Nanobody substitutions against a fungal HPt domain

A phenylalanine on one helix of the target, next to a glutamate and across from a lysine on another, marks the site where this nanobody is modelled to sit. The target is an HPt domain-containing protein from Polyporaceae.

Target sequence: MAEAYFTQASTTFVDMDQAFEKKDLAKLSSLGHFLKGSSAALGVSAVQATCEHIQHYGALRDEEHGTDLTAEDALAKIAPLLKRVKREYEVAERWLKNWYKQNATPAEA

Starting nanobody: QVQLQESGGGLVQAGGSLRLSCAVSGITVSSAFMYWYRQAPGKQRELVAIITPRGTTVYADSAKGRFTISRDNTKNTVYLQMDNLKPEDTAVYYCNAVRGTSDYWGQGTQVTVSS

Numbering runs sequentially along each chain, without an antibody scheme. All structures and outcomes here are computed predictions about the interface, not measurements. Each design is built on and compared with the best so far, called the reference, which is initially the starting nanobody.

Consider Phe33→Leu in CDR1 with Ile50→Leu in CDR2, where both original residues rest on the target's Phe20 and Phe33 also meets its Asp17. Does the pair raise, lower or preserve predicted binding? It lowers it. The nanobody docks differently, with Leu33 against the target's His56, Ala59 and Arg61 and Leu50 against Ala59. The original shapes may suit Phe20 better, though neither substitution can be blamed alone.

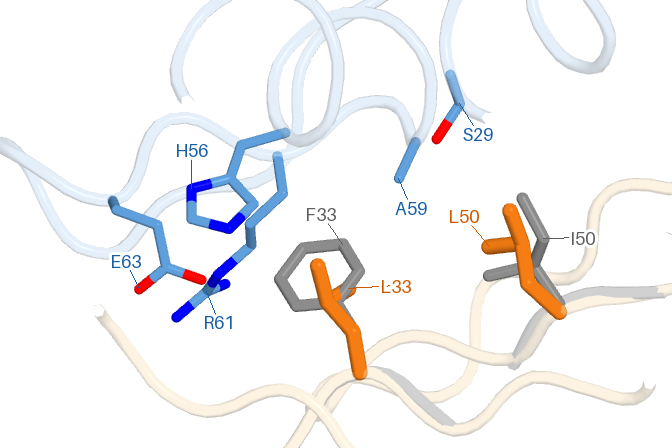
Phe33→Leu and Ile50→Leu near the target's His56, Ala59 and Arg61, with the old binder laid onto the new pose, old side chains gray, new ones orange and target residues blue. The close-ups each come from a single predicted structure, whose polar contacts are dashed; a bond that most other predictions lack is treated as absent in the text.

What is the predicted outcome of Tyr35→Leu, at a CDR1 residue that lies against the target's Lys83? A large reduction. No reliable pose emerges. An aromatic ring can support a lysine's long carbon chain, and leucine probably offers too little reach and surface.

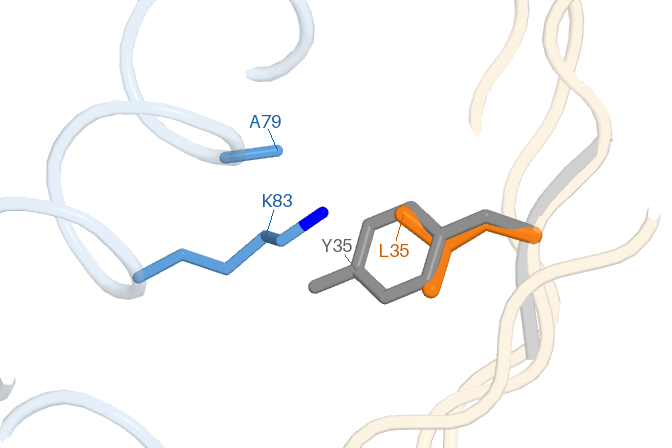
Tyr35→Leu, laid onto the reference pose, with the target's Ala79 and Lys83.

Thr52 in CDR2 touches the target's Phe20 and Glu21 and hydrogen-bonds to the latter. Is the nanobody predicted to bind worse after Thr52→Val? Yes, much worse, and its placement becomes uncertain. Valine has nearly threonine's shape but no hydroxyl, which suggests that the hydrogen bond matters.

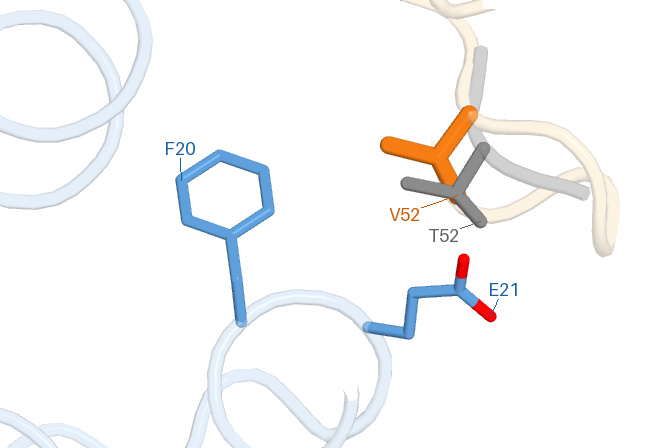
Thr52→Val beside the target's Phe20 and Glu21.

Ile50 contacts the target's Phe20, and the backbone of Thr57 in CDR2 bonds to its Lys23. Does Ile50→Trp with Thr57→Ile retain, exceed or fall short of the reference's predicted binding? It falls far short, with no dependable pose. Tryptophan might crowd the surface around Phe20, but this design cannot separate the two changes.

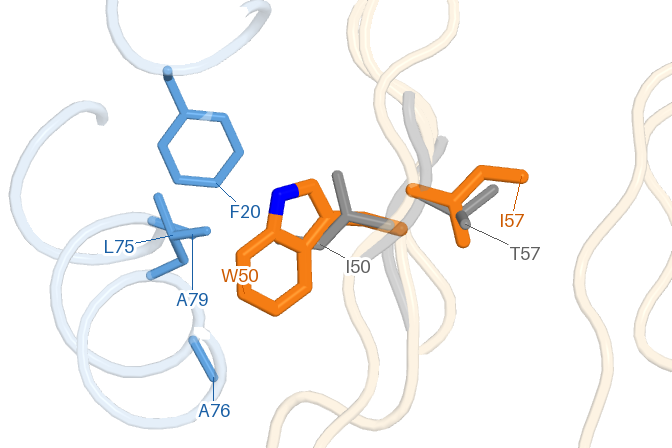
Ile50→Trp and Thr57→Ile, laid onto the reference pose, with the target's Phe20, Leu75, Ala76 and Ala79.

Arg54 in CDR2 leans on the target's Glu21 and bonds to it through the backbone. Is predicted binding tighter, looser or the same with Arg54→Asp? Far looser. The model cannot place this nanobody with confidence, plausibly because a negative charge now replaces a positive one beside the glutamate.

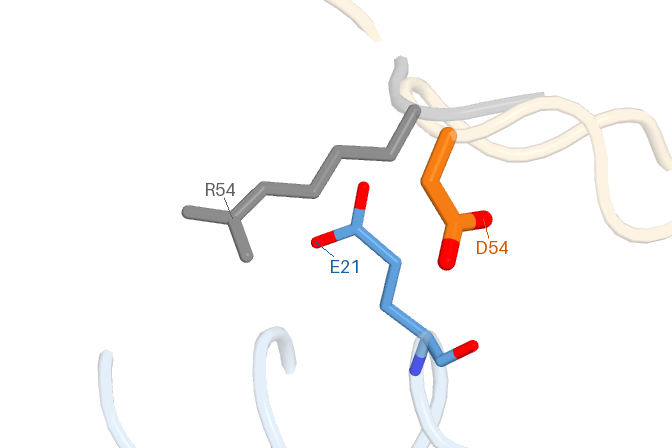
Arg54→Asp next to the target's Glu21.

Gly100 in CDR3 only grazes the target's Lys86. Does predicted binding get worse or better with Gly100→Tyr? Most likely neither. The tyrosine lies against the target's Phe13 and Lys86, while the binder's Ile50 gains contact with Ala79 and its Thr101 with Lys86. However, the binder's Tyr37 loses its hydrogen bond to Lys83 and its Thr56 stops packing against Glu21. The gains and losses may cancel, and the substitution is not kept.

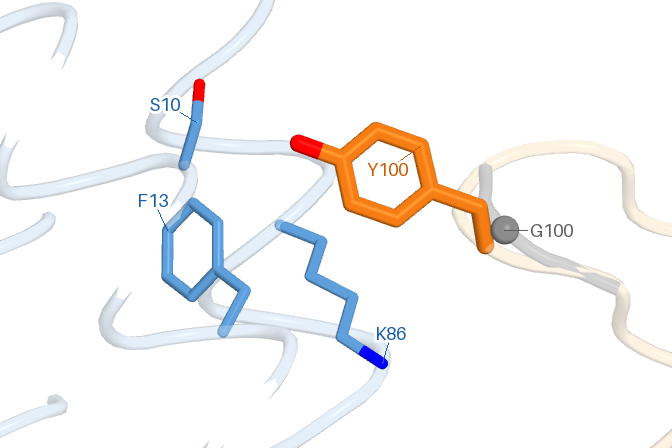
Gly100→Tyr with the target's Ser10, Phe13 and Lys86.

Consider Pro53→Asn, at a CDR2 residue that just brushes the target's Glu21. What happens to predicted binding? It drops sharply, and no convincing pose remains. So light a contact does not explain the loss, but proline restricts the backbone and may hold its neighbours in position against Glu21.

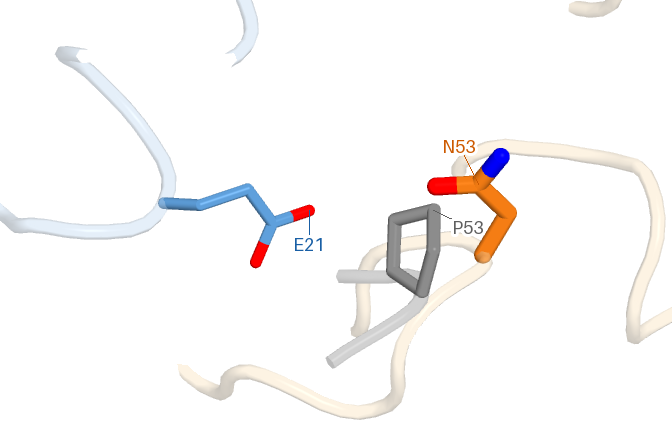
Pro53→Asn near the target's Glu21.

What is the computed outcome of Pro53→Tyr, which puts a large aromatic ring at that same light contact with Glu21? A large reduction, again without a trustworthy pose. Extra surface apparently cannot make up for proline's constraint on the loop.

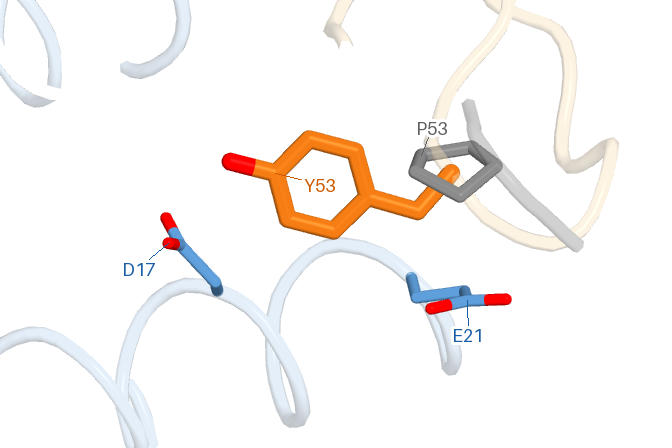
Pro53→Tyr with the target's Asp17 and Glu21.

Is the nanobody predicted to bind worse after Thr57→Glu, where the threonine's only bond to the target runs from its backbone to Lys23? Yes, it binds worse in the model, and the pose is uncertain. Glutamate could make the same backbone bond, so the contacts give no clear reason. Its charge may be unwelcome near a site with several acidic residues.

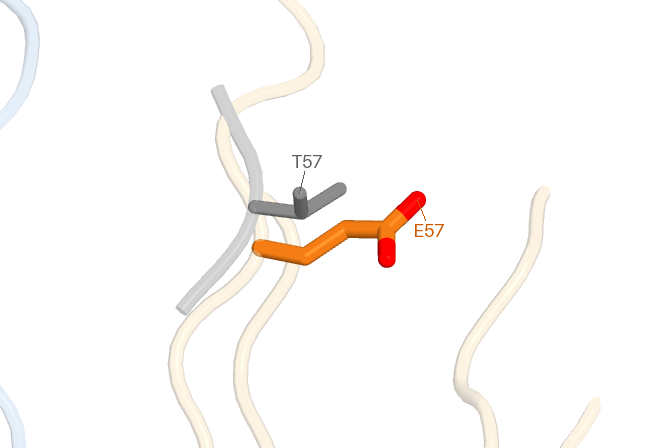
Thr57→Glu, with no target residue close enough to be drawn.

Thr57 has that backbone bond to the target's Lys23, while Ser102 in CDR3 has no lasting contact. Does Thr57→Ile with Ser102→Asn retain, exceed or fall short of the reference's predicted binding? It exceeds it, and this design becomes the reference. Ile57 keeps the bond and Asn102 makes no consistent contact, so the contacts do not explain the gain, and neither substitution can claim it. Since Ile57 is tolerated here, Trp50 looks the likelier cause of the earlier pair's loss.

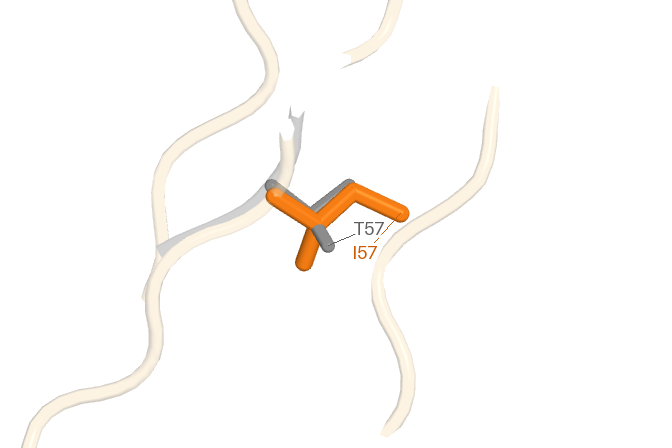
Thr57→Ile, with no target residue near enough to show.

Thr52 sits on the target's Phe20 and bonds to its Glu21, while Asn96 in CDR3 bonds to its Lys83. Is predicted binding tighter, looser or the same with Thr52→Ser and Asn96→Ile? Much looser, with no settled pose. Serine keeps the hydroxyl but lacks threonine's methyl group, and isoleucine's side chain cannot accept a hydrogen bond from lysine. Either loss could be responsible.

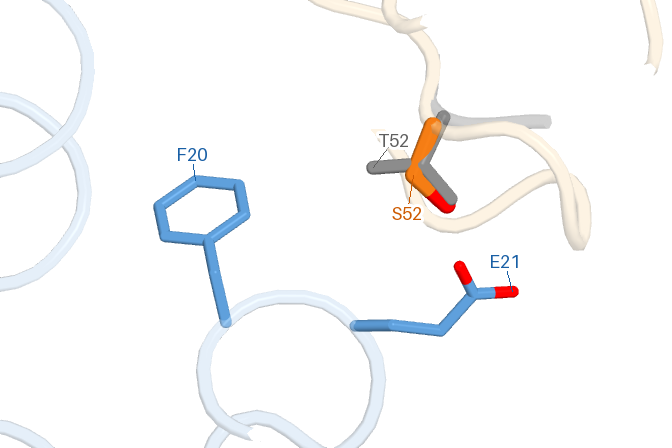
Thr52→Ser beside the target's Phe20 and Glu21.

Does predicted binding get worse or better with Tyr35→Thr, which replaces the ring lying against the target's Lys83? Much worse, most likely, and the docking is unreliable. Like leucine, threonine probably cannot supply the broad surface that tyrosine presents to the lysine.

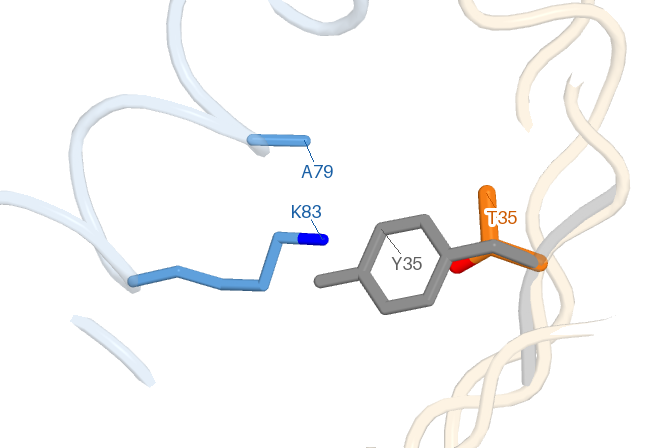
Tyr35→Thr, laid onto the reference pose, with the target's Ala79 and Lys83.

Consider Val98→Ile, at a CDR3 residue that also presses against the target's Lys83. Does it raise, lower or preserve predicted binding? It lowers it greatly, leaving no credible pose. The contacts do not explain why one added carbon costs so much, although the branched side chain may be awkwardly shaped for this spot.

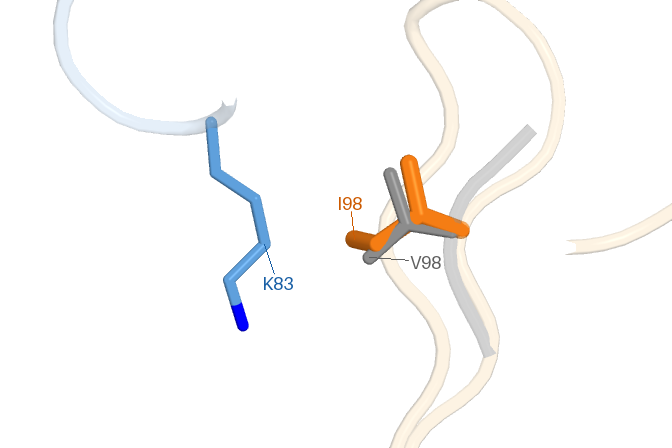
Val98→Ile, laid onto the reference pose, beside the target's Lys83.

What is the predicted outcome of Pro53→Thr, where the proline makes only faint contact with the target's Glu21? A large reduction, with the nanobody's position unresolved. Three quite different replacements now share this result, which points to a need for proline's backbone geometry.

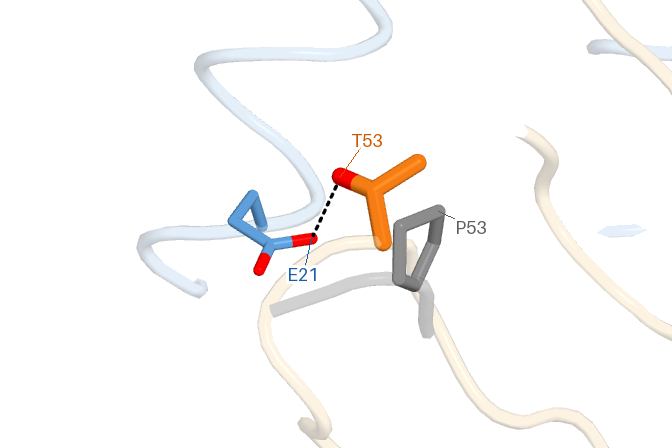
Pro53→Thr near the target's Glu21.

Val98 meets the target's Lys83, and Asp103 in CDR3 forms a salt bridge with its Arg87. Is the nanobody predicted to bind worse after Val98→Asp with Asp103→Ser? Yes, far worse, and no pose is well supported. Aspartate might seem a natural partner for lysine, but it gives up nonpolar packing, while serine cannot form the salt bridge. Either change, or both, may account for the drop.

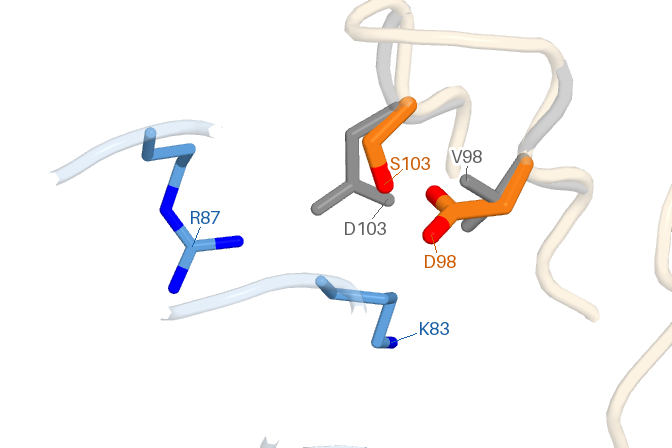
Val98→Asp and Asp103→Ser, laid onto the reference pose, with the target's Lys83 and Arg87.

Thr52→Val comes up again, now alongside Ile57 and Asn102, at the residue that touches the target's Phe20 and bonds to its Glu21. Does it retain, exceed or fall short of the reference's predicted binding? It falls far short, once more without a reliable pose. The hydroxyl seems just as necessary in this background.

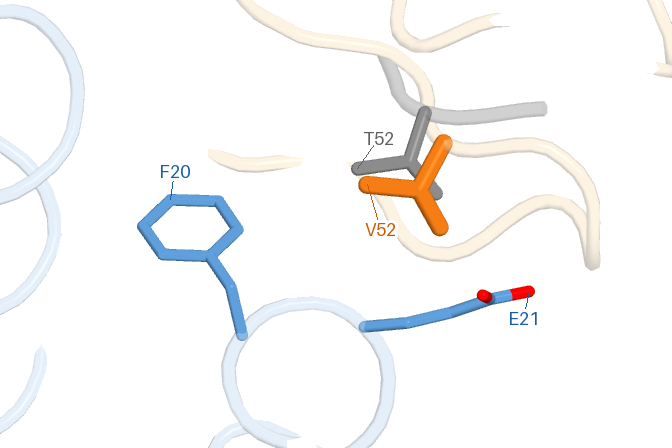
Thr52→Val in the updated reference, with the target's Phe20 and Glu21.

Is predicted binding tighter, looser or the same when Pro53→Tyr is repeated in this reference, at the slight contact with the target's Glu21? Far looser, and the placement is again doubtful. The changes elsewhere apparently do not relieve the loop's dependence on proline.

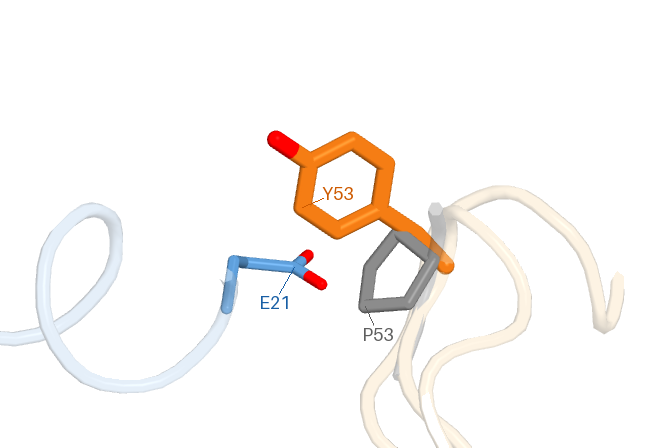
Pro53→Tyr in the updated reference, with the target's Glu21.

Phe33 lies against the target's Asp17 and Phe20. Does predicted binding get worse or better with Phe33→Trp? Better, most likely, and this design becomes the reference. Tryptophan meets the same two residues, and its broader ring probably covers them more fully. The gain comes even though the binder's Ile50 loses contact with Phe20 and its Tyr37 loses the bond to Lys83.

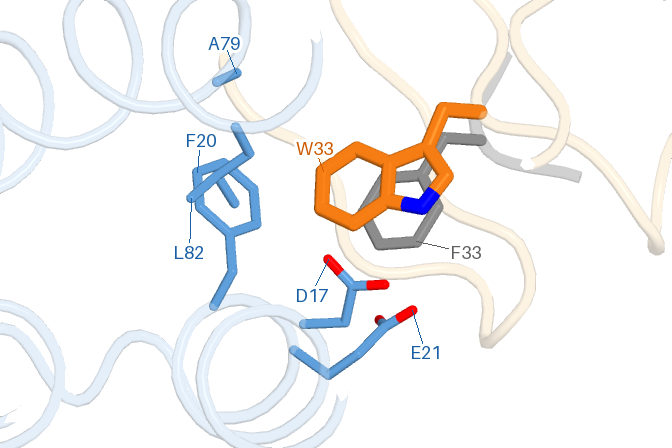
Phe33→Trp with the target's Asp17, Phe20, Glu21, Ala79 and Leu82.

Consider Val98→Phe, where the valine's packing partner is the target's Lys83. Does it raise, lower or preserve predicted binding? It raises it, and the substitution is kept. Phenylalanine reaches the target's Lys83, Lys86 and Arg87. On the binder, Tyr35 gains packing against Lys83, Tyr37 recovers its bond to it and Ile50 meets Ala79, while Thr101 loses contact with Lys86. A flat ring probably suits these long, positively charged side chains in a way that isoleucine does not, although isoleucine was tried before Trp33 was present.

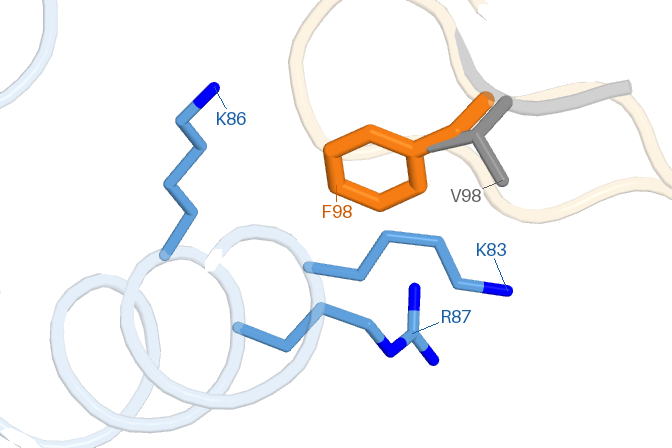
Val98→Phe with the target's Lys83, Lys86 and Arg87.

This last design is the best overall, carrying Phe33→Trp, Thr57→Ile, Val98→Phe and Ser102→Asn. It is predicted to bind far better than the starting nanobody, with a confidently modelled interface.

Final nanobody: QVQLQESGGGLVQAGGSLRLSCAVSGITVSSAWMYWYRQAPGKQRELVAIITPRGTIVYADSAKGRFTISRDNTKNTVYLQMDNLKPEDTAVYYCNAFRGTNDYWGQGTQVTVSS

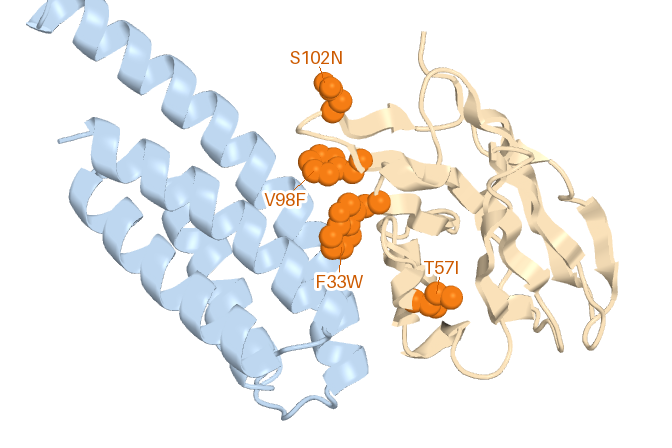
The whole final complex, with the target pale blue, the binder pale orange and the side chains that differ from the start as orange spheres.

What, then, does this target want from a binder? Around its Phe20 and Glu21, the predictions favor a broad aromatic ring at binder position 33 and a CDR2 that keeps Thr52 for its hydroxyl, Pro53 for its likely shaping of the loop, and Arg54 beside the glutamate. The binder's Ile50 and Val58 supply nonpolar contact near the target's Ala79 and Ala76. Ile57 and Asn102 are favored as a pair, for reasons that remain unclear.

Around the target's Lys83, Lys86 and Arg87, the predictions favor aromatic rings at binder positions 35 and 98, accompanied by hydrogen bonds from Tyr37, Asn96 and Thr101 and by Asp103, which forms a salt bridge with Lys83 in the final model. They argue against acidic residues at binder positions 54 and 57, smaller side chains at 35, isoleucine at 98, valine at 52 and replacing Pro53, however little it touches the target.